# Shaping a nanobody against an anti-anti-sigma factor

The starting design is a nanobody that lies across helices and adjoining loops of its target, an anti-anti-sigma factor from Gammaproteobacteria.

Starting design: EVQLVESGGGLVQPGGSLRLSCAASGRTLSADFIGWYRQAPGKGRELVAGIVPRDDYTGYADSVKGRFTISRDNAKNTLYLQMNSLRPEDTAVYYCAFLFFNIGSVHPDNEEYWGQGTLVTVSS

Target: MSVSHEYDKERDCLTLRLEDGFDFSIHRAFRDAYARQDFEPRSYVVDTGSTERIDSSALGMLMLLCERARAHQASIHLVNCSPALRNILRVAGFEKQITIN

Folding the sequences together gives this model.
Amino acid sequence: MSVSHEYDKERDCLTLRLEDGFDFSIHRAFRDAYARQDFEPRSYVVDTGSTERIDSSALGMLMLLCERARAHQASIHLVNCSPALRNILRVAGFEKQITIN
Amino acid sequence: EVQLVESGGGLVQPGGSLRLSCAASGRTLSADFIGWYRQAPGKGRELVAGIVPRDDYTGYADSVKGRFTISRDNAKNTLYLQMNSLRPEDTAVYYCAFLFFNIGSVHPDNEEYWGQGTLVTVSS
Repeated sequence: MSVSHEYDKERDCLTLRLEDGFDFSIHRAFRDAYARQDFEPRSYVVDTGSTERIDSSALGMLMLLCERARAHQASIHLVNCSPALRNILRVAGFEKQITIN
Repeated sequence: EVQLVESGGGLVQPGGSLRLSCAASGRTLSADFIGWYRQAPGKGRELVAGIVPRDDYTGYADSVKGRFTISRDNAKNTLYLQMNSLRPEDTAVYYCAFLFFNIGSVHPDNEEYWGQGTLVTVSS
């Protein structure tokens, strides 16, 4: 599966784990991982540690996640972020909305 | 290379409207991210609205959602920001940007193209 998700009830945290790419090919799976949940977590974690392909669709997917999180004041954390992705997010101005660990 | 010229800024009363334009030349269709940013005095530059051209996704800063609309006209190579219901806190210099990310290349430098900025003042 290109995107897997895991909800930690104790921390109220939904983790999305990306496997092959952070690119257009996963856009539906990425949205379904959080949009089909019947809850509003306090935080989202996006784990990009297993991704080898990145394109500009990553920005679109993160923008949509930001809109979801904003609606219920949830935080977003990006983990295992490559230096290249981190720089893209900083240049595009996403650092104020996403915590990059 | 890309050259960008913003226009449409000015003085407007609270509740008023302005439409900003960003005339672009060069290789704009391959941009990875296109956006309007603003910088108020003494503050950092912030993203106001953006488009991901590959997917035609648009997104907005929380403070402007529902009031501002980003759009583009590819035939005219022009980016727009329609600003409605303006508030004093929208006062800033507004910049358009076309960003090209060197994803997967041996030369990972990003290419950033910014306009000169256009001042929007919202005051009684």

All structures and binding outcomes here are computed predictions, not assay measurements. Numbering runs sequentially along each chain and follows no antibody scheme.

Binder F33 in CDR1, V52 in CDR2, and L99 and F101 in CDR3 cover a nonpolar target patch formed by L59, M63, I88, V91, A92 and F94. Around it, binder R54, D62 and K65 form salt bridges with target D55, R70 and E67, respectively. Each trial is compared with the parent sequence, the best design so far.

## Trial 1

Q: What does Y57V+I103D do, in CDR2 and CDR3?

A: The modelled interface improves, and both mutations carry forward. Valine keeps the tyrosine's contacts with target G60 and L64 and adds M63, while aspartate gives up the isoleucine's packing on target I54, D55 and I88. A better fit at 57 may outweigh that loss, though neither mutation is tested alone.

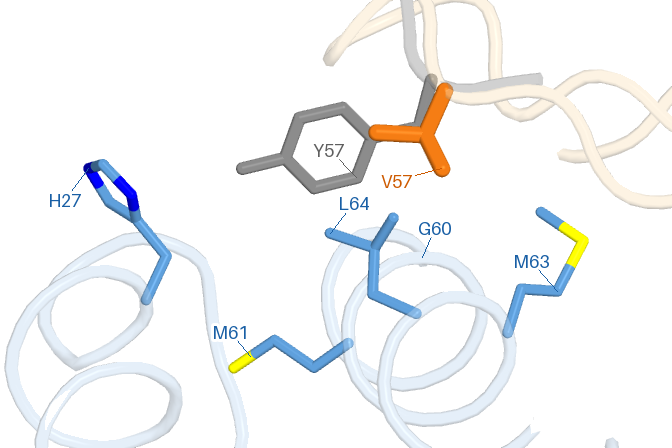
Y57V near target G60, M63 and L64, with the old side chain gray, the new one orange and target residues blue. Here and below, any dashes link polar atoms that lie close in one sampled model; the text follows the consensus of the predictions, so the two can differ.

## Trial 2

Q: How does L99Q+S105D fare in CDR3?

A: It is predicted to bind far more weakly and is dropped. Leucine rests against target V91 and A92; glutamine keeps V91 and hydrogen-bonds to its backbone, but loses A92. Binder position 105 makes no lasting contact either way, so a polar group on the nonpolar patch is the likelier cause.

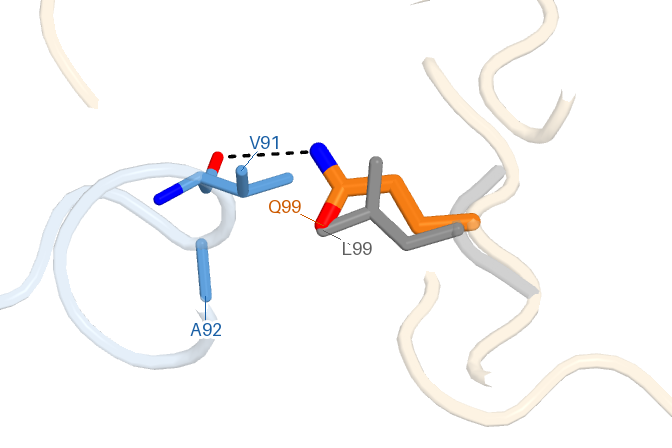
L99Q beside target V91 and A92.

## Trial 3

Q: What follows from V52T+L99Y, in CDR2 and CDR3?

A: The calculation strongly disfavors it, so the parent sequence stays. Valine touches target S56, L59, G60 and M63, whereas threonine keeps only G60. Tyrosine retains the leucine's contacts, reaches target L59 and hydrogen-bonds to the V91 backbone. Other contacts appear too, but binder K65 loses its salt bridge to target E67. The gains apparently cannot offset a more polar, rearranged center.

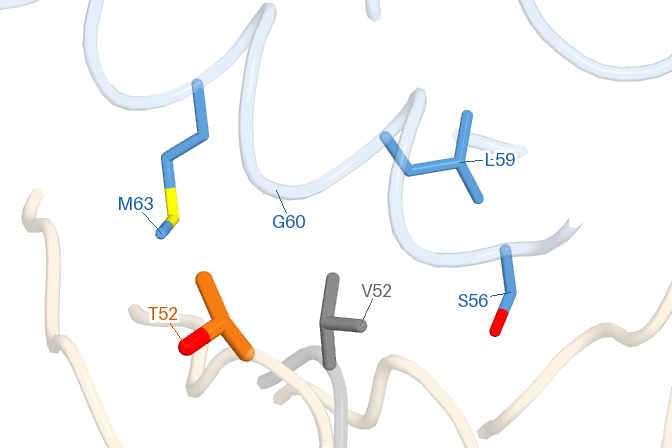
V52T with target S56, L59, G60 and M63.

## Trial 4

Q: What happens with G59E+V106I, at CDR2 and CDR3 positions that only graze the target?

A: This is a much poorer predicted binder and is set aside. Glutamate meets target M63 and Q97 and forms a salt bridge with R70. Isoleucine lies against target I54, D55, L85 and I88, with a backbone hydrogen bond to I54. These added contacts do not explain the result.

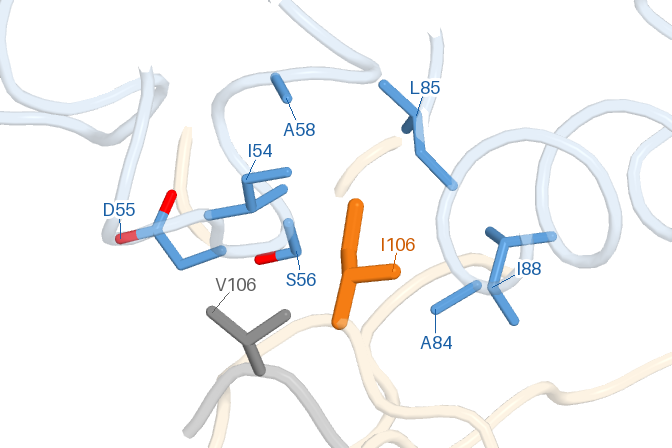
V106I near target I54, D55, L85 and I88, with the old binder laid onto the new pose.

## Trial 5

Q: How does CDR3 respond to L99P+F101T?

A: The modelled interface deteriorates sharply, and neither mutation is kept. Proline still touches target V91 and A92, but threonine loses the phenylalanine's hold on target L59 and I88. The nanobody shifts, and its F33 leaves target A92 and F94. A missing ring, a constrained backbone or both could be responsible.

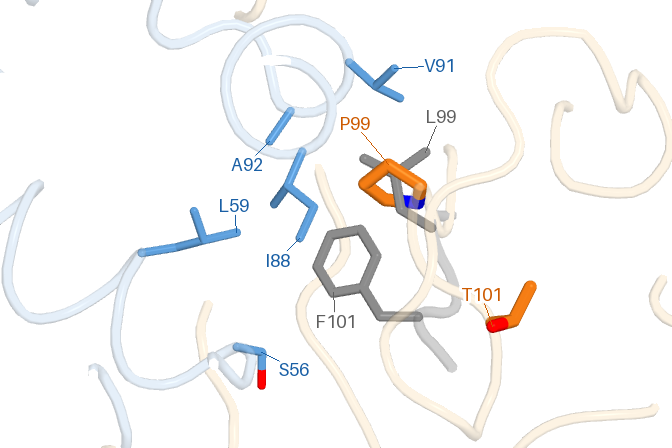
L99P+F101T with target L59, I88, V91 and A92.

## Trial 6

Q: What is the effect of V52L+R54T in CDR2?

A: Predicted binding is far weaker, and the parent sequence stands. The variant cannot be placed reliably, so its contacts are unknown. Leucine may be too large for the valine's place against target G60 and its neighbors, and threonine cannot replace the arginine's salt bridge to target D55.

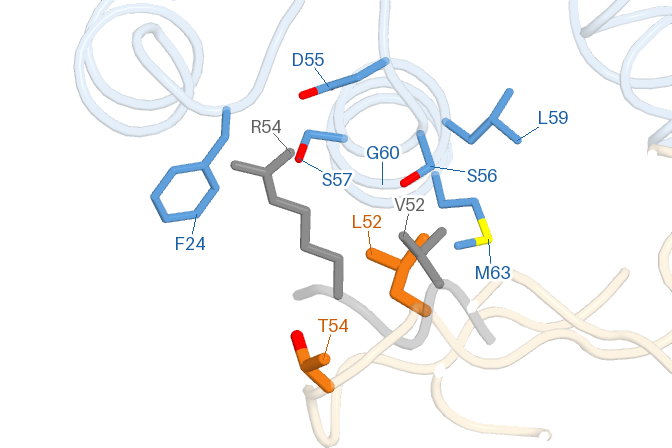
V52L+R54T laid onto the earlier pose, near target D55, L59, G60 and M63.

## Trial 7

Q: Where does F33H+R54N lead, in CDR1 and CDR2?

A: It is heavily disfavored by the calculation and is discarded. No dependable binding arrangement emerges. Histidine is more polar than the phenylalanine covering target L59, M63, A92 and F94, and asparagine lacks the charge that pairs with target D55. Either change could matter.

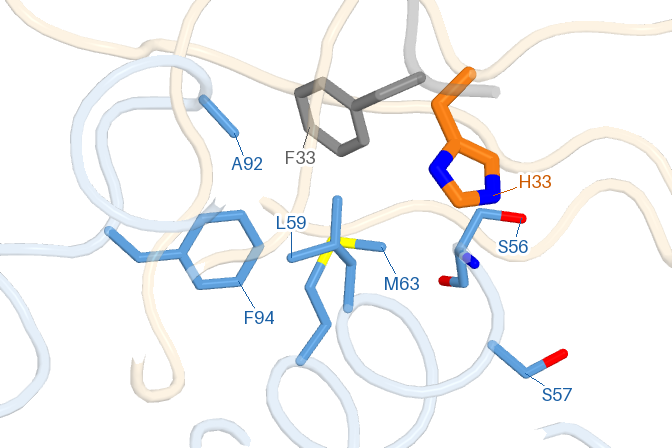
F33H laid onto the earlier pose, among target L59, M63, A92 and F94.

## Trial 8

Q: What comes of D103I+N110V in CDR3?

A: The variant is predicted to bind more tightly and becomes the parent sequence. The restored isoleucine meets target I54 and D55, where aspartate has no stable partner. Valine settles on target I88 and V91, whereas asparagine only brushes N87 and V91. Binder L47 also gains target F94. Broader nonpolar coverage plausibly explains the joint gain.

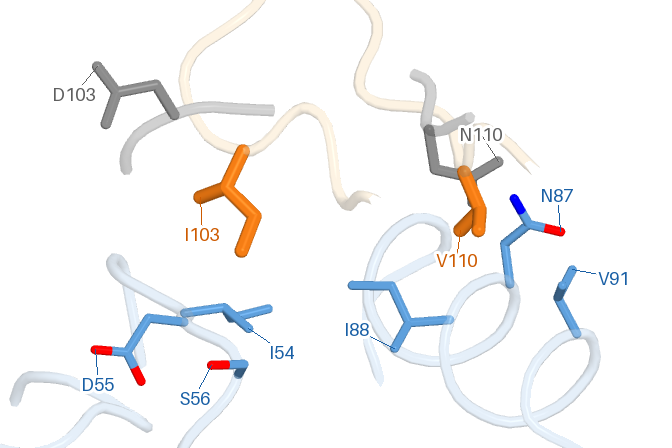
D103I+N110V near target I54, D55, I88 and V91, with the old binder laid onto the new pose.

## Trial 9

Q: How does V57I+L99M+V106G+P108A fare, across CDR2 and CDR3?

A: It is a better predicted binder, and all four mutations carry forward. Isoleucine keeps target G60 and L64 but not M63, methionine preserves packing on V91 and A92, and glycine just skims A84. Alanine retains the proline's contact with target A84 and adds I88 and a backbone hydrogen bond to N87. Elsewhere, binder D55 hydrogen-bonds to target H27, while binder I103 loses target D55. A more flexible CDR3 may settle closer, but no single mutation can be credited.

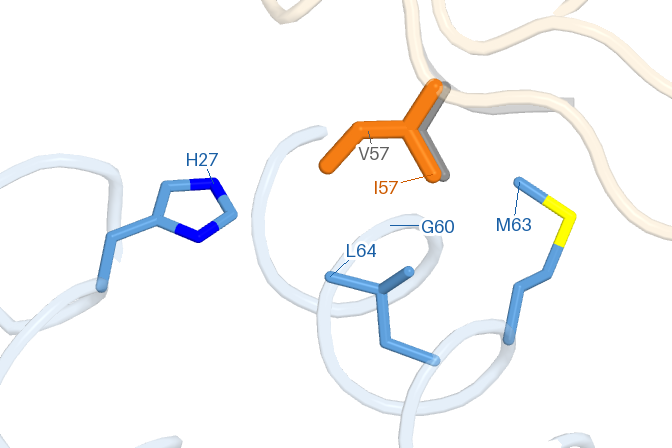
V57I with target H27, G60, M63 and L64.

## Trial 10

Q: What does D32K+F33I+G59L+F101R do, spanning all three CDRs?

A: The calculation disfavors it by a wide margin, leaving the parent sequence unchanged. Its position on the target is uncertain. In the parent sequence, both phenylalanines press on target L59, so removing their rings and adding positive charge nearby probably undermines the nonpolar center.

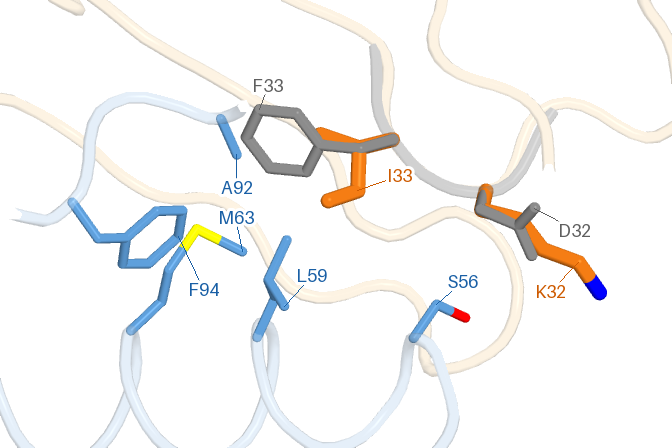
D32K+F33I laid onto the earlier pose, near target S56, L59, M63 and F94.

## Trial 11

Q: What about F33R+F101W, in CDR1 and CDR3?

A: This pair is predicted to bind much more weakly and is not kept. There is no trustworthy pose to inspect. Arginine would bring charge against target L59, M63 and F94, and tryptophan may crowd the phenylalanine's site beside target S56, L59 and I88.

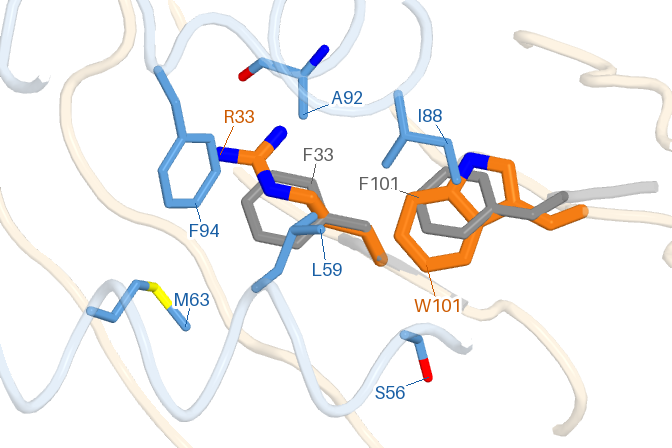
F33R+F101W laid onto the earlier pose, with target L59, M63, I88 and F94.

## Trial 12

Q: What results from V52W+G59Y+F101T+A108F, in CDR2 and CDR3?

A: A far poorer predicted binder results, and it is dropped. Its placement is too uncertain to assign contacts. Three small residues become aromatic, which may obstruct close approach, particularly where binder V52 meets target G60. The ring that rests on target L59 and I88 is also gone.

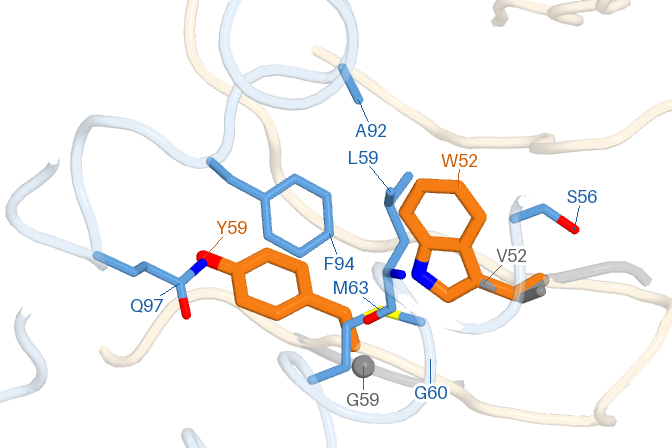
V52W+G59Y laid onto the earlier pose, near target L59, G60, M63 and Q97.

## Trial 13

Q: How does A108P+E112D play out in CDR3?

A: The modelled interface deteriorates, so the parent sequence remains. Aspartate touches target V91 as glutamate does, but proline loses the alanine's packing on target A84 and I88 and its hydrogen bond to N87. Proline restricts the backbone and has no amide hydrogen, making it the likelier cause.

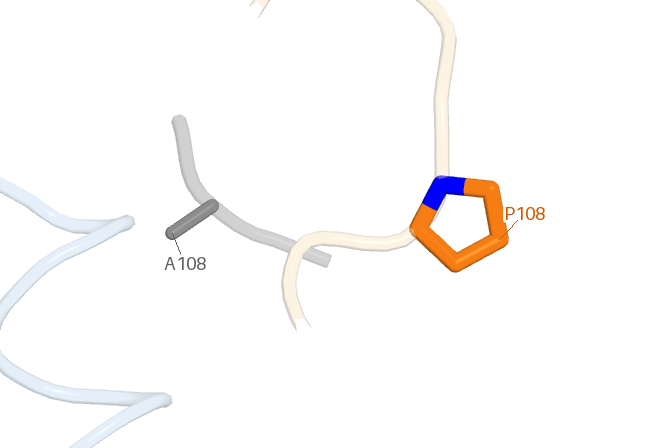
A108P with the old binder laid onto the new pose and no target residue near enough to draw.

## Trial 14

Q: What is the effect of I57L+F101W, in CDR2 and CDR3?

A: Predicted binding weakens greatly, and both mutations are discarded. Each keeps its target partners: G60 and L64 for leucine, and S56, L59 and I88 for tryptophan. However, binder F33 loses target M63, and binder D55 loses its packing on target F24 and hydrogen bond to H27. The altered shapes may displace neighboring parts of the interface.

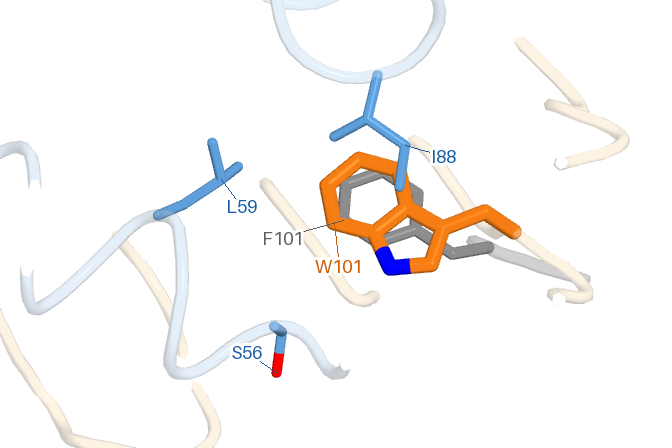
F101W against target S56, L59 and I88.

## Trial 15

Q: What happens with D32P+F33P+F101L+A108S, in CDR1 and CDR3?

A: It is strongly disfavored by the calculation and goes no further. The nanobody finds no reliable seat. Consecutive prolines may distort CDR1, which otherwise touches target S56 and the nonpolar patch, and neither central aromatic ring survives.

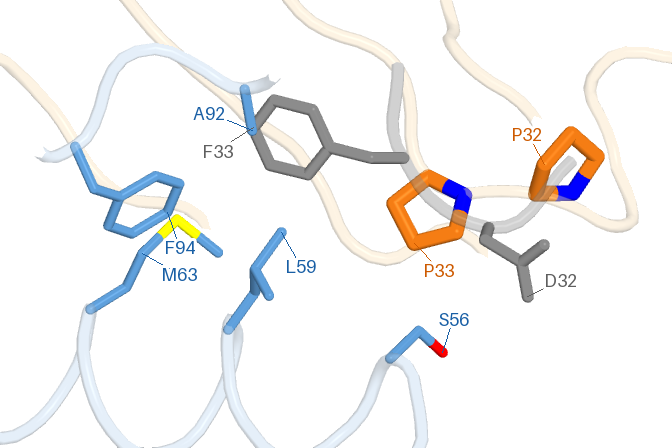
D32P+F33P laid onto the earlier pose, near target S56, L59, M63 and F94.

## Trial 16

Q: How does D32W+T58F+I103E+A108M fare, across all three CDRs?

A: The modelled interface deteriorates badly, and the parent sequence holds. Tryptophan adds target D55, while position 58 still only grazes target M63. Glutamate loses most of the isoleucine's contact with target I54 and I88, and methionine gains I54 but forfeits the hydrogen bond to N87. The salt bridge from binder E46 to target K96 also breaks. Such losses may outweigh the new packing.

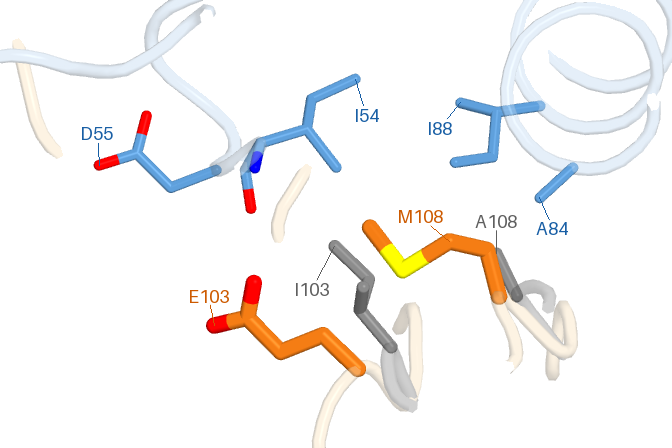
I103E+A108M with target I54, D55, A84 and I88.

## Trial 17

Q: What does D32E+R54T do, in CDR1 and CDR2?

A: It is predicted to bind more weakly and is not adopted. Glutamate keeps the aspartate's contact with target S56. Threonine merely brushes target S56 and S57, without the arginine's packing on F24 or salt bridge to D55, which probably accounts for the decline.

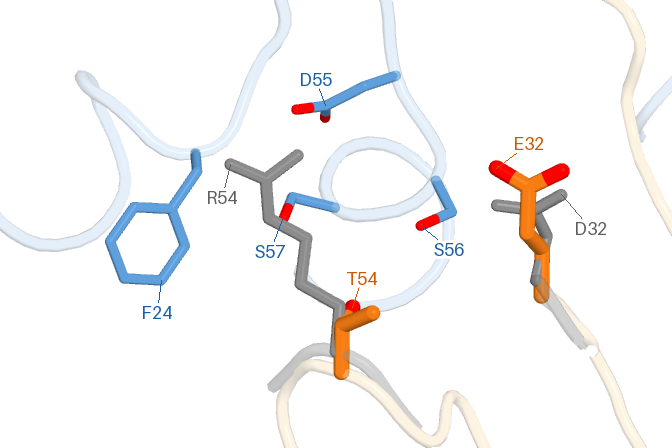
D32E+R54T near target F24, D55, S56 and S57.

## What this target wants

The best design comes from trial 9 and is a far better predicted binder than the start. Its net mutations are Y57I+L99M+V106G+P108A+N110V, and its interface is modelled with confidence.

Final design: EVQLVESGGGLVQPGGSLRLSCAASGRTLSADFIGWYRQAPGKGRELVAGIVPRDDITGYADSVKGRFTISRDNAKNTLYLQMNSLRPEDTAVYYCAFMFFNIGSGHADVEEYWGQGTLVTVSS

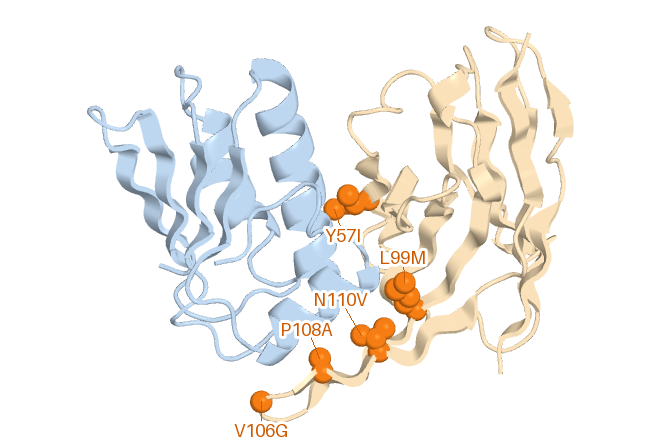
The final complex, with the target pale blue, the binder pale orange and side chains that differ from the start as orange spheres.

Because mutations always come in groups, preferences at single positions are inferences. The predictions favor a closely fitted nonpolar center over target L59, M63, I88, V91, A92 and F94: phenylalanine at binder positions 33 and 101, valine at 52, and methionine or leucine at 99. Around it, they favor aliphatic side chains at 57, 103 and 110, and alanine at 108, whose backbone reaches target N87.

At the rim, the favored design pairs binder R54 with target D55 and hydrogen-bonds binder D55 to target H27 and S57. Framework residues E46, D62 and K65 form salt bridges too, though no trial varies them.

The predictions disfavor variants that put polar or charged groups in the center, enlarge binder positions 52 or 101, replace either central phenylalanine, or remove R54. Extra contacts alone do not ensure tighter predicted binding.